# Mutating an antibody Fv against LSm6

The binder covers a helix and the neighbouring strands and loops of U6 snRNA-associated Sm-like protein LSm6, from Saccharomycetales. This surface mixes acidic, amide and hydrophobic side chains. All structures and binding outcomes here are computed predictions, and none comes from an assay.

Target sequence: MSESIATTSSANSDPSVFLAEIQGEEVIVKLRSGIEYHGLLQSIDGYMNIVLENTQEYSQHELIRKYGDVFIRGNNVMYISAA

Starting design: VH: QVQLQQSDAELVKPGASVKISCKASGYNFTLNKMHWAKQKPEQGLEWIGYIRVIDGVTKYNEKFKGKATLTADKSSSTAYMQLNSLTSEDSAVYFCKRGQYAHWGQGTTLTVSS VL: DIQMTQSPASLSVSVGETVTITCRASENIKNKLAWYQQKQGKSPQLLVYAASILMDGVPSRFSGSGSGTQYSLKINSLQSEDFGSYYCQHGLLLPSTFGGGTRLEIK

Predicted starting complex, target first:
């Protein structure tokens, strides 16, 4: 029995529960262009518009640039995952 | 900008209960977890638990089960922690925090005194 | 539960010195480690997360390193504003536990 079930539950079929679980956590946002952003998830809406803080941009697994707060338009997002 | 404003310091007698509030602004309160931590003077911090606001699901450190109860009011963007059956061991500063790492409230000092 | 052992418990040093604070986890925490600075009477402030990633606005004289069970926070050329308490915290599993803290005092 896992004492800290931060992982899947039947509530994970609800995208809002998943989004609530990853807020304020380190995430990876993969863009359709292939660029990845790694940072702390500050906000996300139902259209996958994302604000990250302390953001690092990666291309081909190589750190390219650091940003502070970054807004990412949802139409550019391929996926968001926990880091 | 994220801001967490906690309620004022409390002085209470043993056996009482207290409810500490944490009003959030600058982010989507409902789509977040609110964490709570305890700090006794000159001692380390202890994680108490969190509430996932969207559905009210709570997780507690085993040490605080039965001591702390976490709730949230979506309409006022306010999280609450109730501490029951207070003893001198509950005297501490209590923090709310958004997420695992950053955005801490200013702390609420609780003094339990006979 | 994962135990975090932090050392030293206190340290008295002069401005300009280099200090290293360590945390040891009771099991591999996969770089899910944060470092906080806390000034007296204030809330903790995040300095480093993911073991080595500095928060924006944190001076470059701070650095985090480590992997597995052993992690360090290094402060090069200590400044007077760096005094206070420092804490590590793992973020791998619940309950998320903190190290016991390091009180850094300037001579």
């Amino acid at each position: 029995m896992s004492e800290s079930i931060a992982t899947t539950s039947s509530a994970n079929s609800d995208p809002s529960v998943f989004l609530a679980e990853i807020q304020g956590e380190e995430v990876i946002v993969k863009l359709r262009s292939g660029i990845e952003y790694h940072g702390l998830l500050q906000s996300i809406d139902g259209y996958m518009n994302i604000v990250l803080e302390n953001t690092q941009e990666y291309s081909q697994h190589e750190l390219i640039r650091k940003y502070g707060d970054v807004f990412i338009r949802g139409n550019n997002v391929m996926y968001i995952s926990a880091a | 900008q994220v801001q967490l404003q906690q309620s004022d310091a409390e002085l209470v007698k043993p056996g009482a209960s207290v409810k500490i509030s944490c009003k959030a602004s600058g982010y989507n309160f409902t789509l977040n977890k609110m964490h709570w931590a305890k700090q006794k003077p000159e001692q380390g911090l202890e994680w108490i638990g969190y509430i996932r606001v969207i559905d009210g699901v709570t997780k507690y450190n085993e040490k605080f089960k039965g001591k702390a109860t976490l709730t949230a009011d979506k309409s006022s963007s306010t999280a609450y922690m109730q501490l029951n059956s207070l003893t001198s061991e509950d005297s501490a500063v209590y923090f709310c925090k958004r997420g695992q790492y950053a955005h801490w409230g200013q702390g609420t000092t609780l003094t339990v005194s006979s | 539960d994962i135990q975090m052992t932090q050392s030293p418990a206190s340290l008295s040093v002069s401005v300009g010195e280099t200090v290293t604070i360590t945390c040891r986890a009771s099991e591999n925490i996969k770089n899910k480690l944060a470092w906080y600075q806390q000034k007296q009477g204030k809330s903790p402030q995040l300095l480093v997360y993911a073991a080595s990633i500095l928060m924006d606005g944190v001076p470059s004289r701070f650095s985090g390193s480590g992997s597995g069970t052993q992690y360090s926070l290094k402060i090069n050329s200590l400044q007077s504003e760096d005094f206070g308490s420092y804490y590590c915290q793992h973020g791998l599993l619940l309950p998320s536990t903190f190290g016991g803290g390091t009180r850094l005092e300037i001579k």

Binder residues are marked HC (heavy chain) or LC (light chain), and unmarked residues are the target's. Numbering is sequential along each chain. Each candidate is built on, and compared with, the best design so far.

## HC p.Leu31Asn, LC p.Ile53Phe, LC p.Leu94Arg

Q: Is predicted binding tighter or looser after these mutations?

A: Looser. In CDR-H1, HC Leu31 packs against Ser16, Leu19 and Ala20 and hydrogen-bonds to Gln23 through its backbone. Polar HC Asn31 only grazes this patch, and HC Arg98 also loses its bond to Gln23. LC residue 53 still meets Gln56, and LC residue 94 still has no steady partner. Lost helix packing may contribute, but no mutation is isolated.

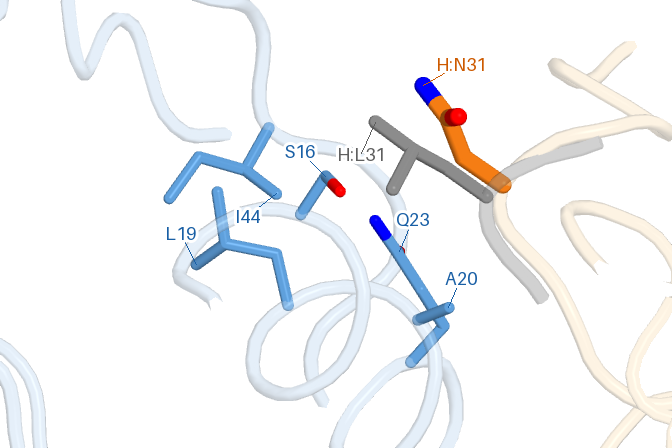
HC p.Leu31Asn near Ser16, Leu19, Ala20 and Gln23, with the old side chain gray, the new one orange and target residues blue. Each close-up shows one of several predicted models, with close polar atoms joined by dashes; the discussion ignores those that don't recur across predictions.

## HC p.Leu31Ile, HC p.Asp55Glu, LC p.Ala50Leu

Q: A quick check on this trio: predicted gain, loss, or wash?

A: A large loss. HC Leu31 starts against the helix, HC Asp55 brushes Ala11 and Val17, and LC Ala50 brushes Glu26. Altered branching or added bulk might crowd these sites, but the candidate has no reliable binding pose to inspect.

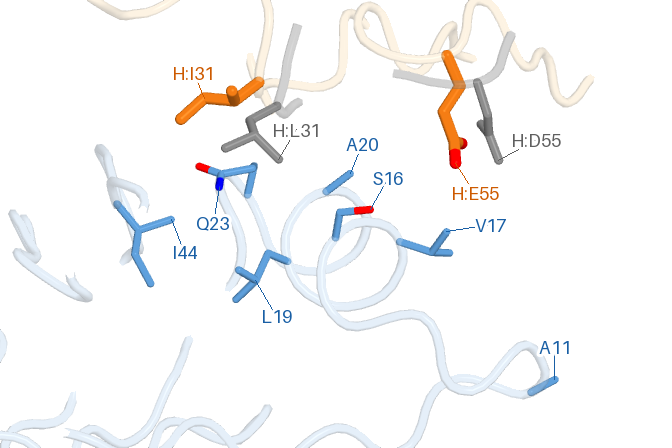
HC p.Leu31Ile and HC p.Asp55Glu near Ala11, Val17, Leu19 and Ala20.

## HC p.Leu31Val, HC p.Asn32Thr, HC p.His103Arg

Q: Do these mutations favour or disfavour modelled binding?

A: Neither. HC Val31 retains Leu19 and Ala20, HC Thr32 retains Gln23, and HC residue 103 still only skims Glu53. The pose shifts: HC Lys33 loses bonds to Glu21 and Glu25, and LC Tyr49 loses its bond to Asn54's backbone. New contacts from HC Val2 to Gln42 and HC Tyr101 to Gly24 may compensate.

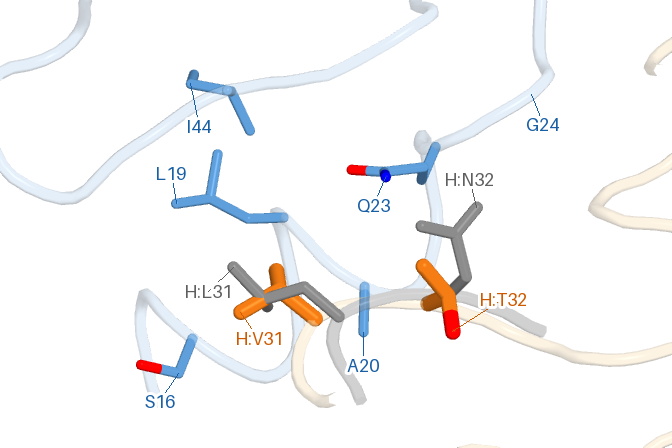
HC p.Leu31Val and HC p.Asn32Thr beside Leu19, Ala20 and Gln23.

## HC p.Lys33Tyr, LC p.Leu94Ser

Q: Would this pair likely compromise the binder's hold?

A: Yes, the predicted hold weakens sharply, leaving no dependable pose. HC Lys33 in CDR-H1 forms salt bridges with Glu21 and Glu25, which neutral tyrosine cannot replace. LC Leu94 has no steady contact to lose, so the lysine's removal is the likelier cause, though it is not tested alone.

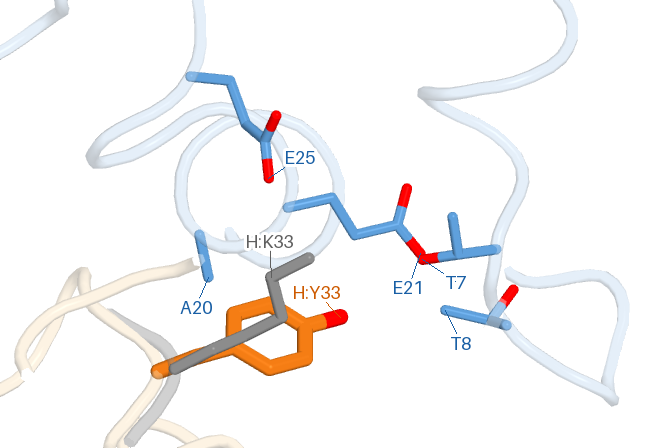
HC p.Lys33Tyr beside Glu21 and Glu25.

## HC p.Gly99Ser

Q: If we introduce this CDR-H3 mutation, should we expect improvement?

A: Yes, tighter binding is expected. HC Gly99 hardly reaches Gln23 and Gly24, whereas HC Ser99 packs against Gly24. A small side chain plausibly fills the space beside this glycine. The candidate becomes the best design so far.

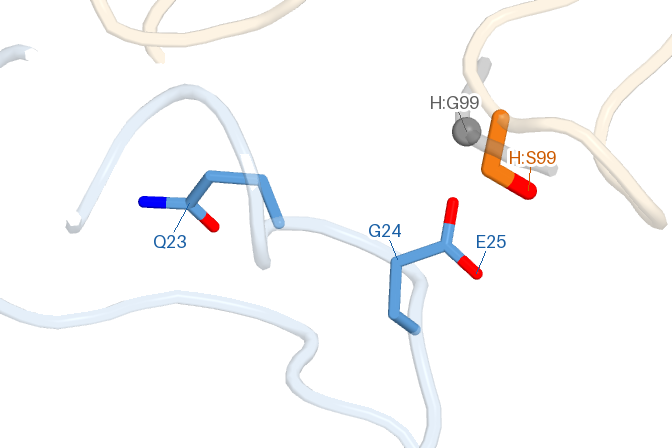
HC p.Gly99Ser beside Gln23, Gly24 and Glu25.

## LC p.Asp56Arg

Q: Does this CDR-L2 charge reversal tighten or loosen predicted binding?

A: Neither, really. LC Asp56 bonds to Asn54 through its backbone. LC Arg56 instead packs on Gly68 and forms a salt bridge with Asp69, apparently an even trade. LC Asp56 stays.

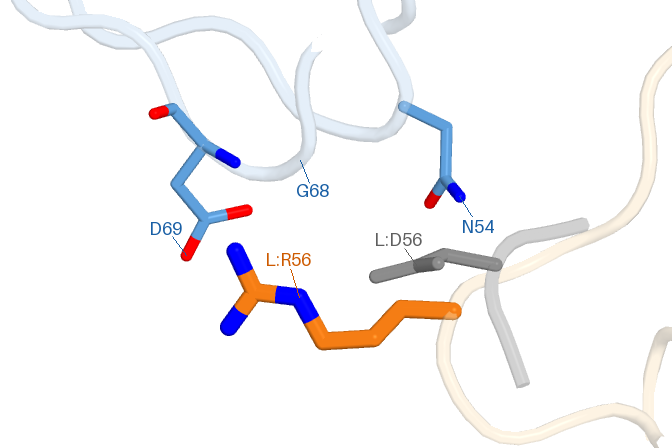
LC p.Asp56Arg near Asn54, Gly68 and Asp69.

## LC p.Met55Gln

Q: Is this CDR-L2 mutation a gain, loss, or wash in the model?

A: A loss. LC Met55 packs against Leu40 and Asn54. LC Gln55 hydrogen-bonds to Asn54 but gives up that packing, while LC Tyr49 and LC Leu54 lose bonds to Asn54. LC Asp56 also approaches the like-charged Asp69. A nonpolar side chain seems to suit Leu40 better.

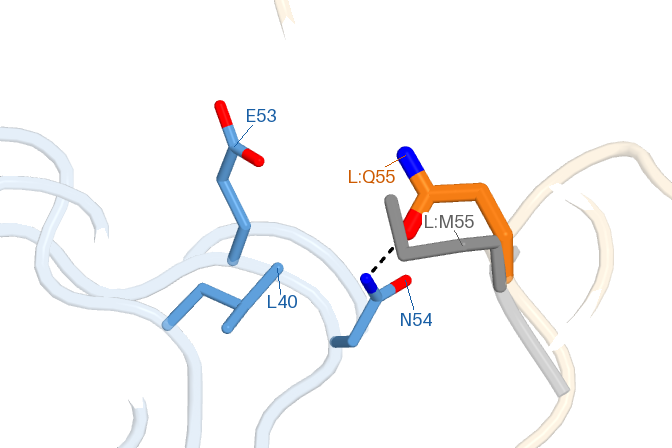
LC p.Met55Gln beside Leu40, Glu53 and Asn54.

## HC p.Asn28Arg

Q: Does arginine here favour or disfavour predicted binding?

A: It does neither. This CDR-H1 position makes no lasting target contact with either side chain, so the added charge presumably finds nothing to pair with.

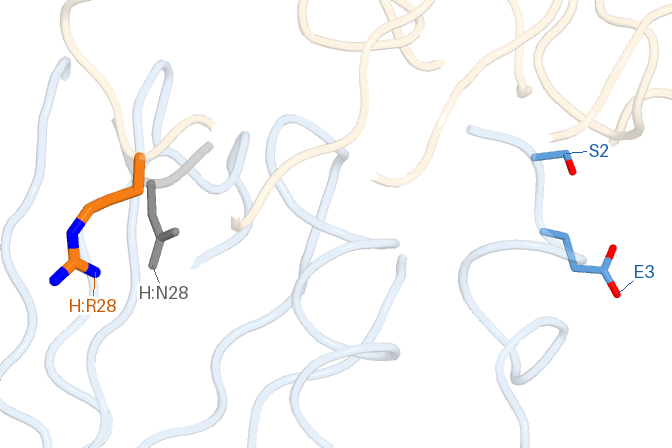
HC p.Asn28Arg with Ser2 and Glu3.

## HC p.Leu31Phe

Q: Would this aromatic ring likely compromise the hold?

A: Unlikely; the modelled hold stays about the same. In the best design so far, HC Leu31 packs on Ala20, while HC Phe31 packs on Ser16 instead. The ring seems merely to exchange one helix contact for another.

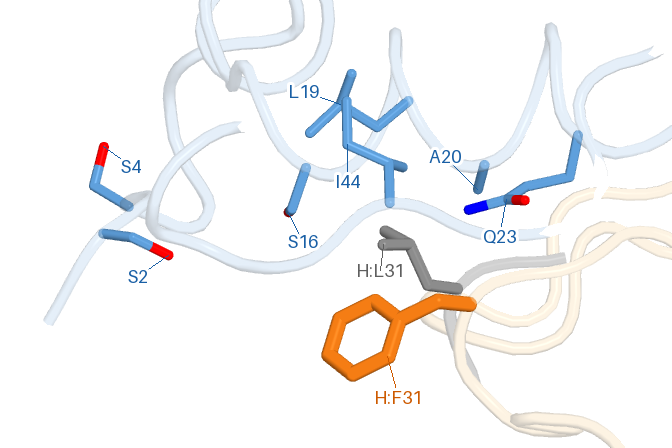
HC p.Leu31Phe near Ser16, Leu19 and Ala20.

## HC p.Asn28Tyr, HC p.His103Lys, LC p.Tyr49Trp

Q: Should we expect these mutations to improve the binder?

A: No, expect a steep decline, with no trustworthy pose. The two HC positions have little or no target contact. Framework residue LC Tyr49, however, packs on Glu26, Leu40 and Asn54 and hydrogen-bonds to Asn54, including its backbone. Tryptophan is bulkier and lacks the hydroxyl, making it the main suspect, though the mutations are not separated.

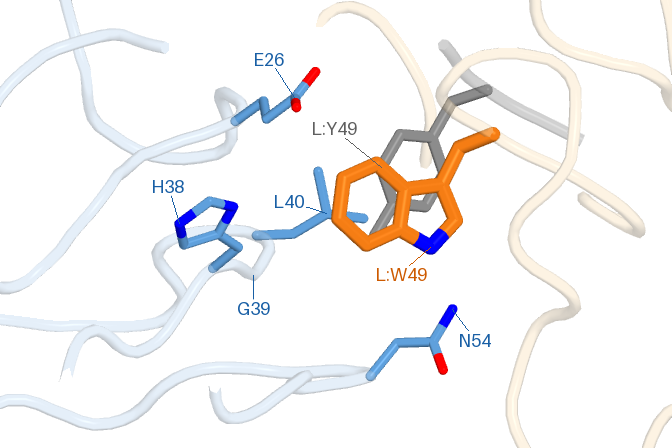
LC p.Tyr49Trp beside Glu26, Leu40 and Asn54.

## LC p.Tyr49Ser

Q: Is computed binding tighter or looser with serine here?

A: Looser. LC Ser49 keeps a hydrogen bond to Asn54 but loses the bond to its backbone and the ring's packing on Glu26, Leu40 and Asn54. Added packing elsewhere, on Val17 and Gln56, does not make up the difference. A hydroxyl alone appears insufficient.

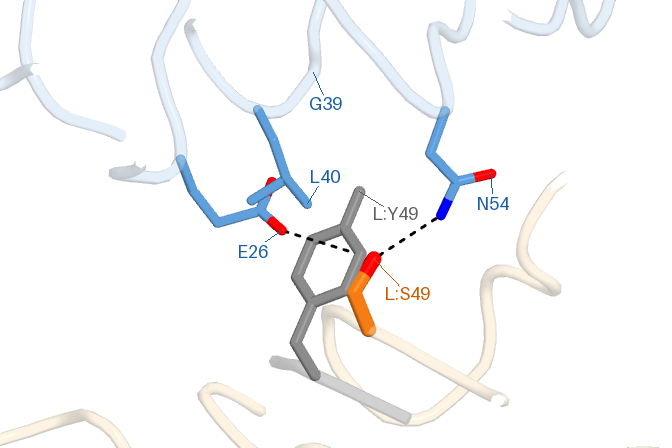
LC p.Tyr49Ser beside Glu26, Leu40 and Asn54.

## LC p.Tyr49Lys

Q: And lysine at this position: predicted gain, loss, or wash?

A: A large loss, and the binder cannot be placed with confidence. Although Glu26 offers an opposite charge nearby, lysine lacks both the flat ring that covers Leu40 and the hydroxyl. Together, the variants suggest that this site needs tyrosine's particular shape and polarity.

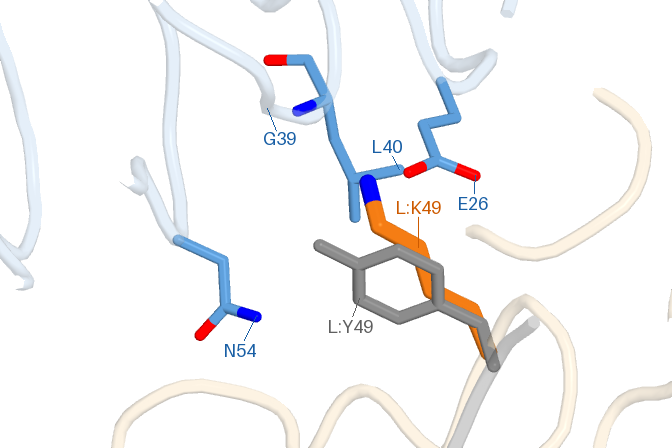
LC p.Tyr49Lys, laid onto the earlier design's pose, near Glu26, Leu40 and Asn54.

## HC p.Ile54Tyr, HC p.Ser99Gly, HC p.Ala102Val

Q: Does this combination favour or disfavour binding in the model?

A: Neither. In CDR-H2, HC Ile54 only brushes the helix, whereas HC Tyr54 packs on Asp14, Ser16 and Val17 and hydrogen-bonds to Asp14. HC Val102 comes just within reach of Leu40 and Glu53. Reverting HC Ser99 surrenders the Gly24 packing, which may cancel a benefit elsewhere. The serine is kept.

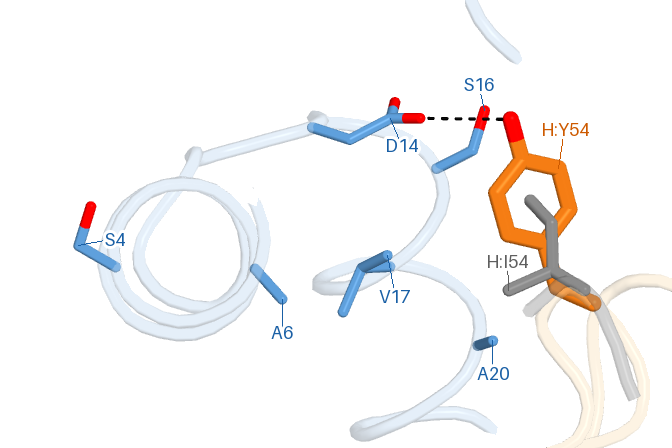
HC p.Ile54Tyr beside Asp14, Ser16 and Val17.

## HC p.Asn32Tyr

Q: Would this CDR-H1 mutation likely compromise the hold?

A: Yes, the hold is predicted to weaken. Like HC Asn32, HC Tyr32 packs on Gln23. It also bonds to the Gln42 backbone, while HC Arg98 loses its own bond there. Displacing the arginine may cost more than is gained from the new CDR-H3 bonds to Gln23 and Glu25.

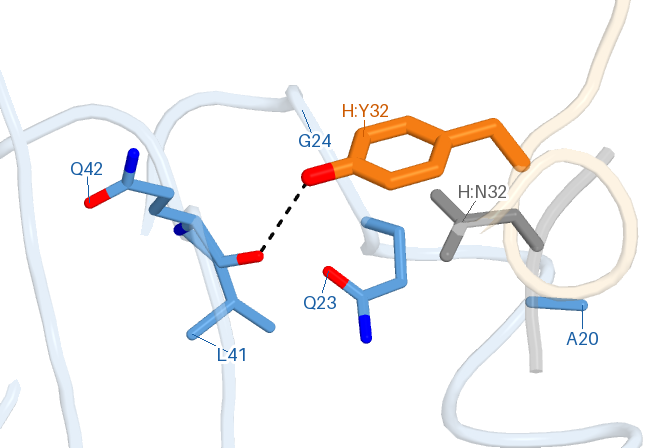
HC p.Asn32Tyr near Gln23, Leu41 and Gln42.

## HC p.Arg98Ser

Q: If we shorten this CDR-H3 side chain, should we expect improvement?

A: No, expect a large decline. HC Arg98 hydrogen-bonds to the Gln42 backbone, whereas HC Ser98 makes no steady contact. HC Lys33 also loses bonds to Glu21 and Glu25, and HC Tyr50 its bond to Glu21. Despite new packing on Gln42, Glu53 and Gly68, the binder suffers, suggesting that the arginine's long reach steadies the wider interface.

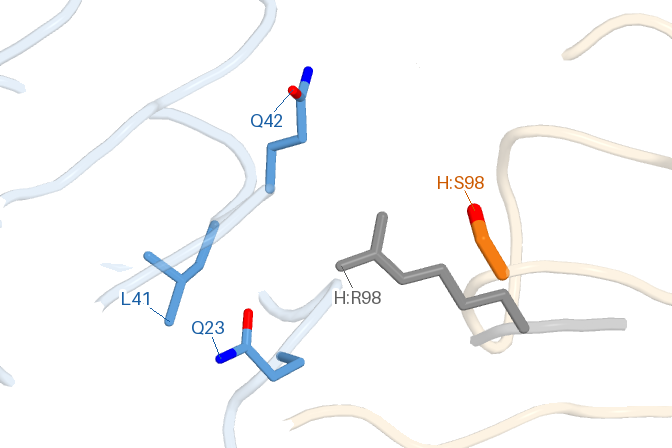
HC p.Arg98Ser near Gln23, Leu41 and Gln42.

## HC p.Leu31Val, HC p.Tyr101Leu

Q: Tighter or looser predicted binding after this pair?

A: Tighter. HC Val31 trades packing on Ala20 for glancing contact with Leu19, Ala20 and Gln23. In CDR-H3, HC Tyr101 grazes Glu25, and HC Leu101 grazes Leu40 as well. These light contacts explain little. Smaller side chains may let the loops settle, since the HC Gln100 backbone now bonds to Glu25 and LC Asp56 packs on Asn54. Both mutations enter the best design so far, sharing the credit.

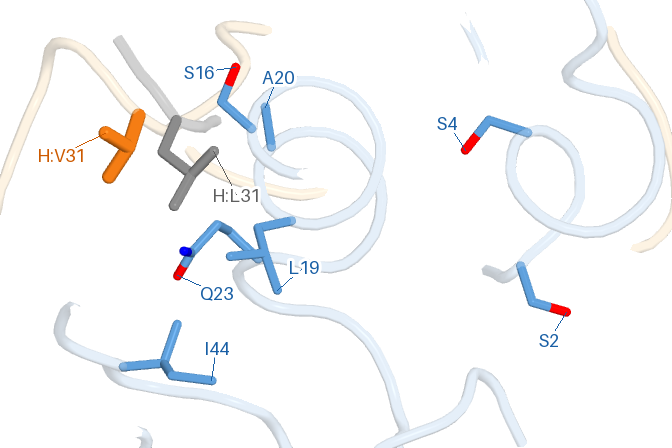
HC p.Leu31Val near Leu19, Ala20 and Gln23.

## HC p.Tyr50Leu, LC p.Ile53Val, LC p.Leu94Arg

Q: Do these mutations add up to a predicted gain, loss, or wash?

A: A gain. HC Leu50 gives up the tyrosine's hydrogen bond to Glu21, and LC residue 53 remains marginal. In CDR-L3, LC Leu94 simply packs on Glu3, whereas LC Arg94 adds Ile5 packing and salt bridges to Glu3 and Glu21. The backbones of LC Arg94 and LC Leu92 pair with Glu3 and Ile5, and LC Leu93 packs on Ser4.

Securing the target's N-terminal tail plausibly helps, but no mutation is isolated, and the same arginine finds no partner in the first candidate. All three mutations are carried forward.

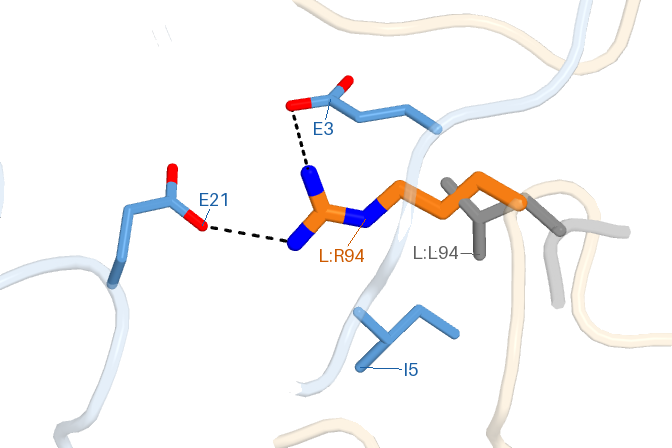
LC p.Leu94Arg beside Glu3, Ile5 and Glu21.

## HC p.Asn32Gln, HC p.Leu101Gly, LC p.Val53Arg

Q: Do these mutations favour or disfavour computed binding?

A: They strongly disfavour it, leaving no credible pose. Beforehand, HC Asn32 packs on Gln23, HC Leu101 skims Glu25 and Leu40, and LC Val53 skims Asn54 and Gln56. Glycine might loosen CDR-H3, or the longer side chains might crowd their neighbours, but the contacts cannot settle the cause.

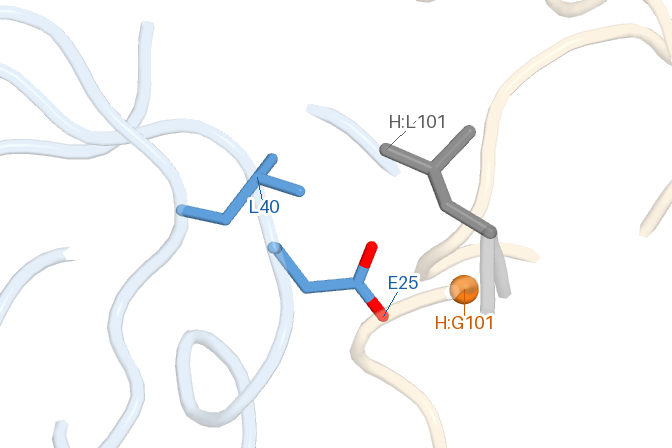
HC p.Leu101Gly, laid onto the earlier design's pose, near Glu25 and Leu40.

## The resulting design

The overall best carries HC p.Leu31Val, p.Tyr50Leu, p.Gly99Ser and p.Tyr101Leu, with LC p.Ile53Val and p.Leu94Arg. It is predicted to bind far better than the starting design, and its modelled interface is moderately confident.

Final design: VH: QVQLQQSDAELVKPGASVKISCKASGYNFTVNKMHWAKQKPEQGLEWIGLIRVIDGVTKYNEKFKGKATLTADKSSSTAYMQLNSLTSEDSAVYFCKRSQLAHWGQGTTLTVSS VL: DIQMTQSPASLSVSVGETVTITCRASENIKNKLAWYQQKQGKSPQLLVYAASVLMDGVPSRFSGSGSGTQYSLKINSLQSEDFGSYYCQHGLLRPSTFGGGTRLEIK

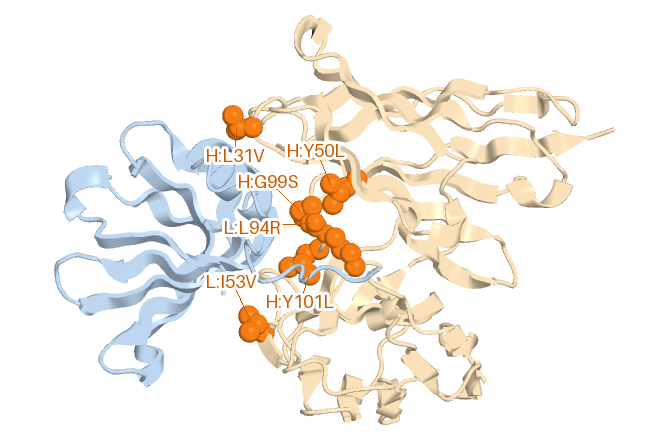
The whole final complex, with the target pale blue, the binder pale orange and side chains that differ from the start as orange spheres.

## What this target wants from a binder

The predictions favour positive side chains that reach the acidic patch formed by Glu3, Glu21 and Glu25. HC Lys33, HC Arg52, HC Lys59 and LC Arg94 supply them, while the CDR-L3 backbone pairs with the target's tail. Near Gln23 and Gly24, the predictions favour compact residues, namely HC Asn32 and HC Ser99, with long HC Arg98 reaching the Gln42 backbone. Around Leu40 and Asn54, they favour the ring and hydroxyl of LC Tyr49 alongside nonpolar LC Met55. HC position 31 appears to tolerate several hydrophobic residues, though the candidate with isoleucine fares badly.

The predictions argue against replacing LC Tyr49, shortening HC Arg98, making LC position 55 polar, placing a large ring at HC position 32 and, less directly, removing the charge of HC Lys33. Extra positive charge at HC position 28 or LC position 56 brings no predicted benefit, and a new hydrogen bond or salt bridge seems to offer little when it displaces an existing contact.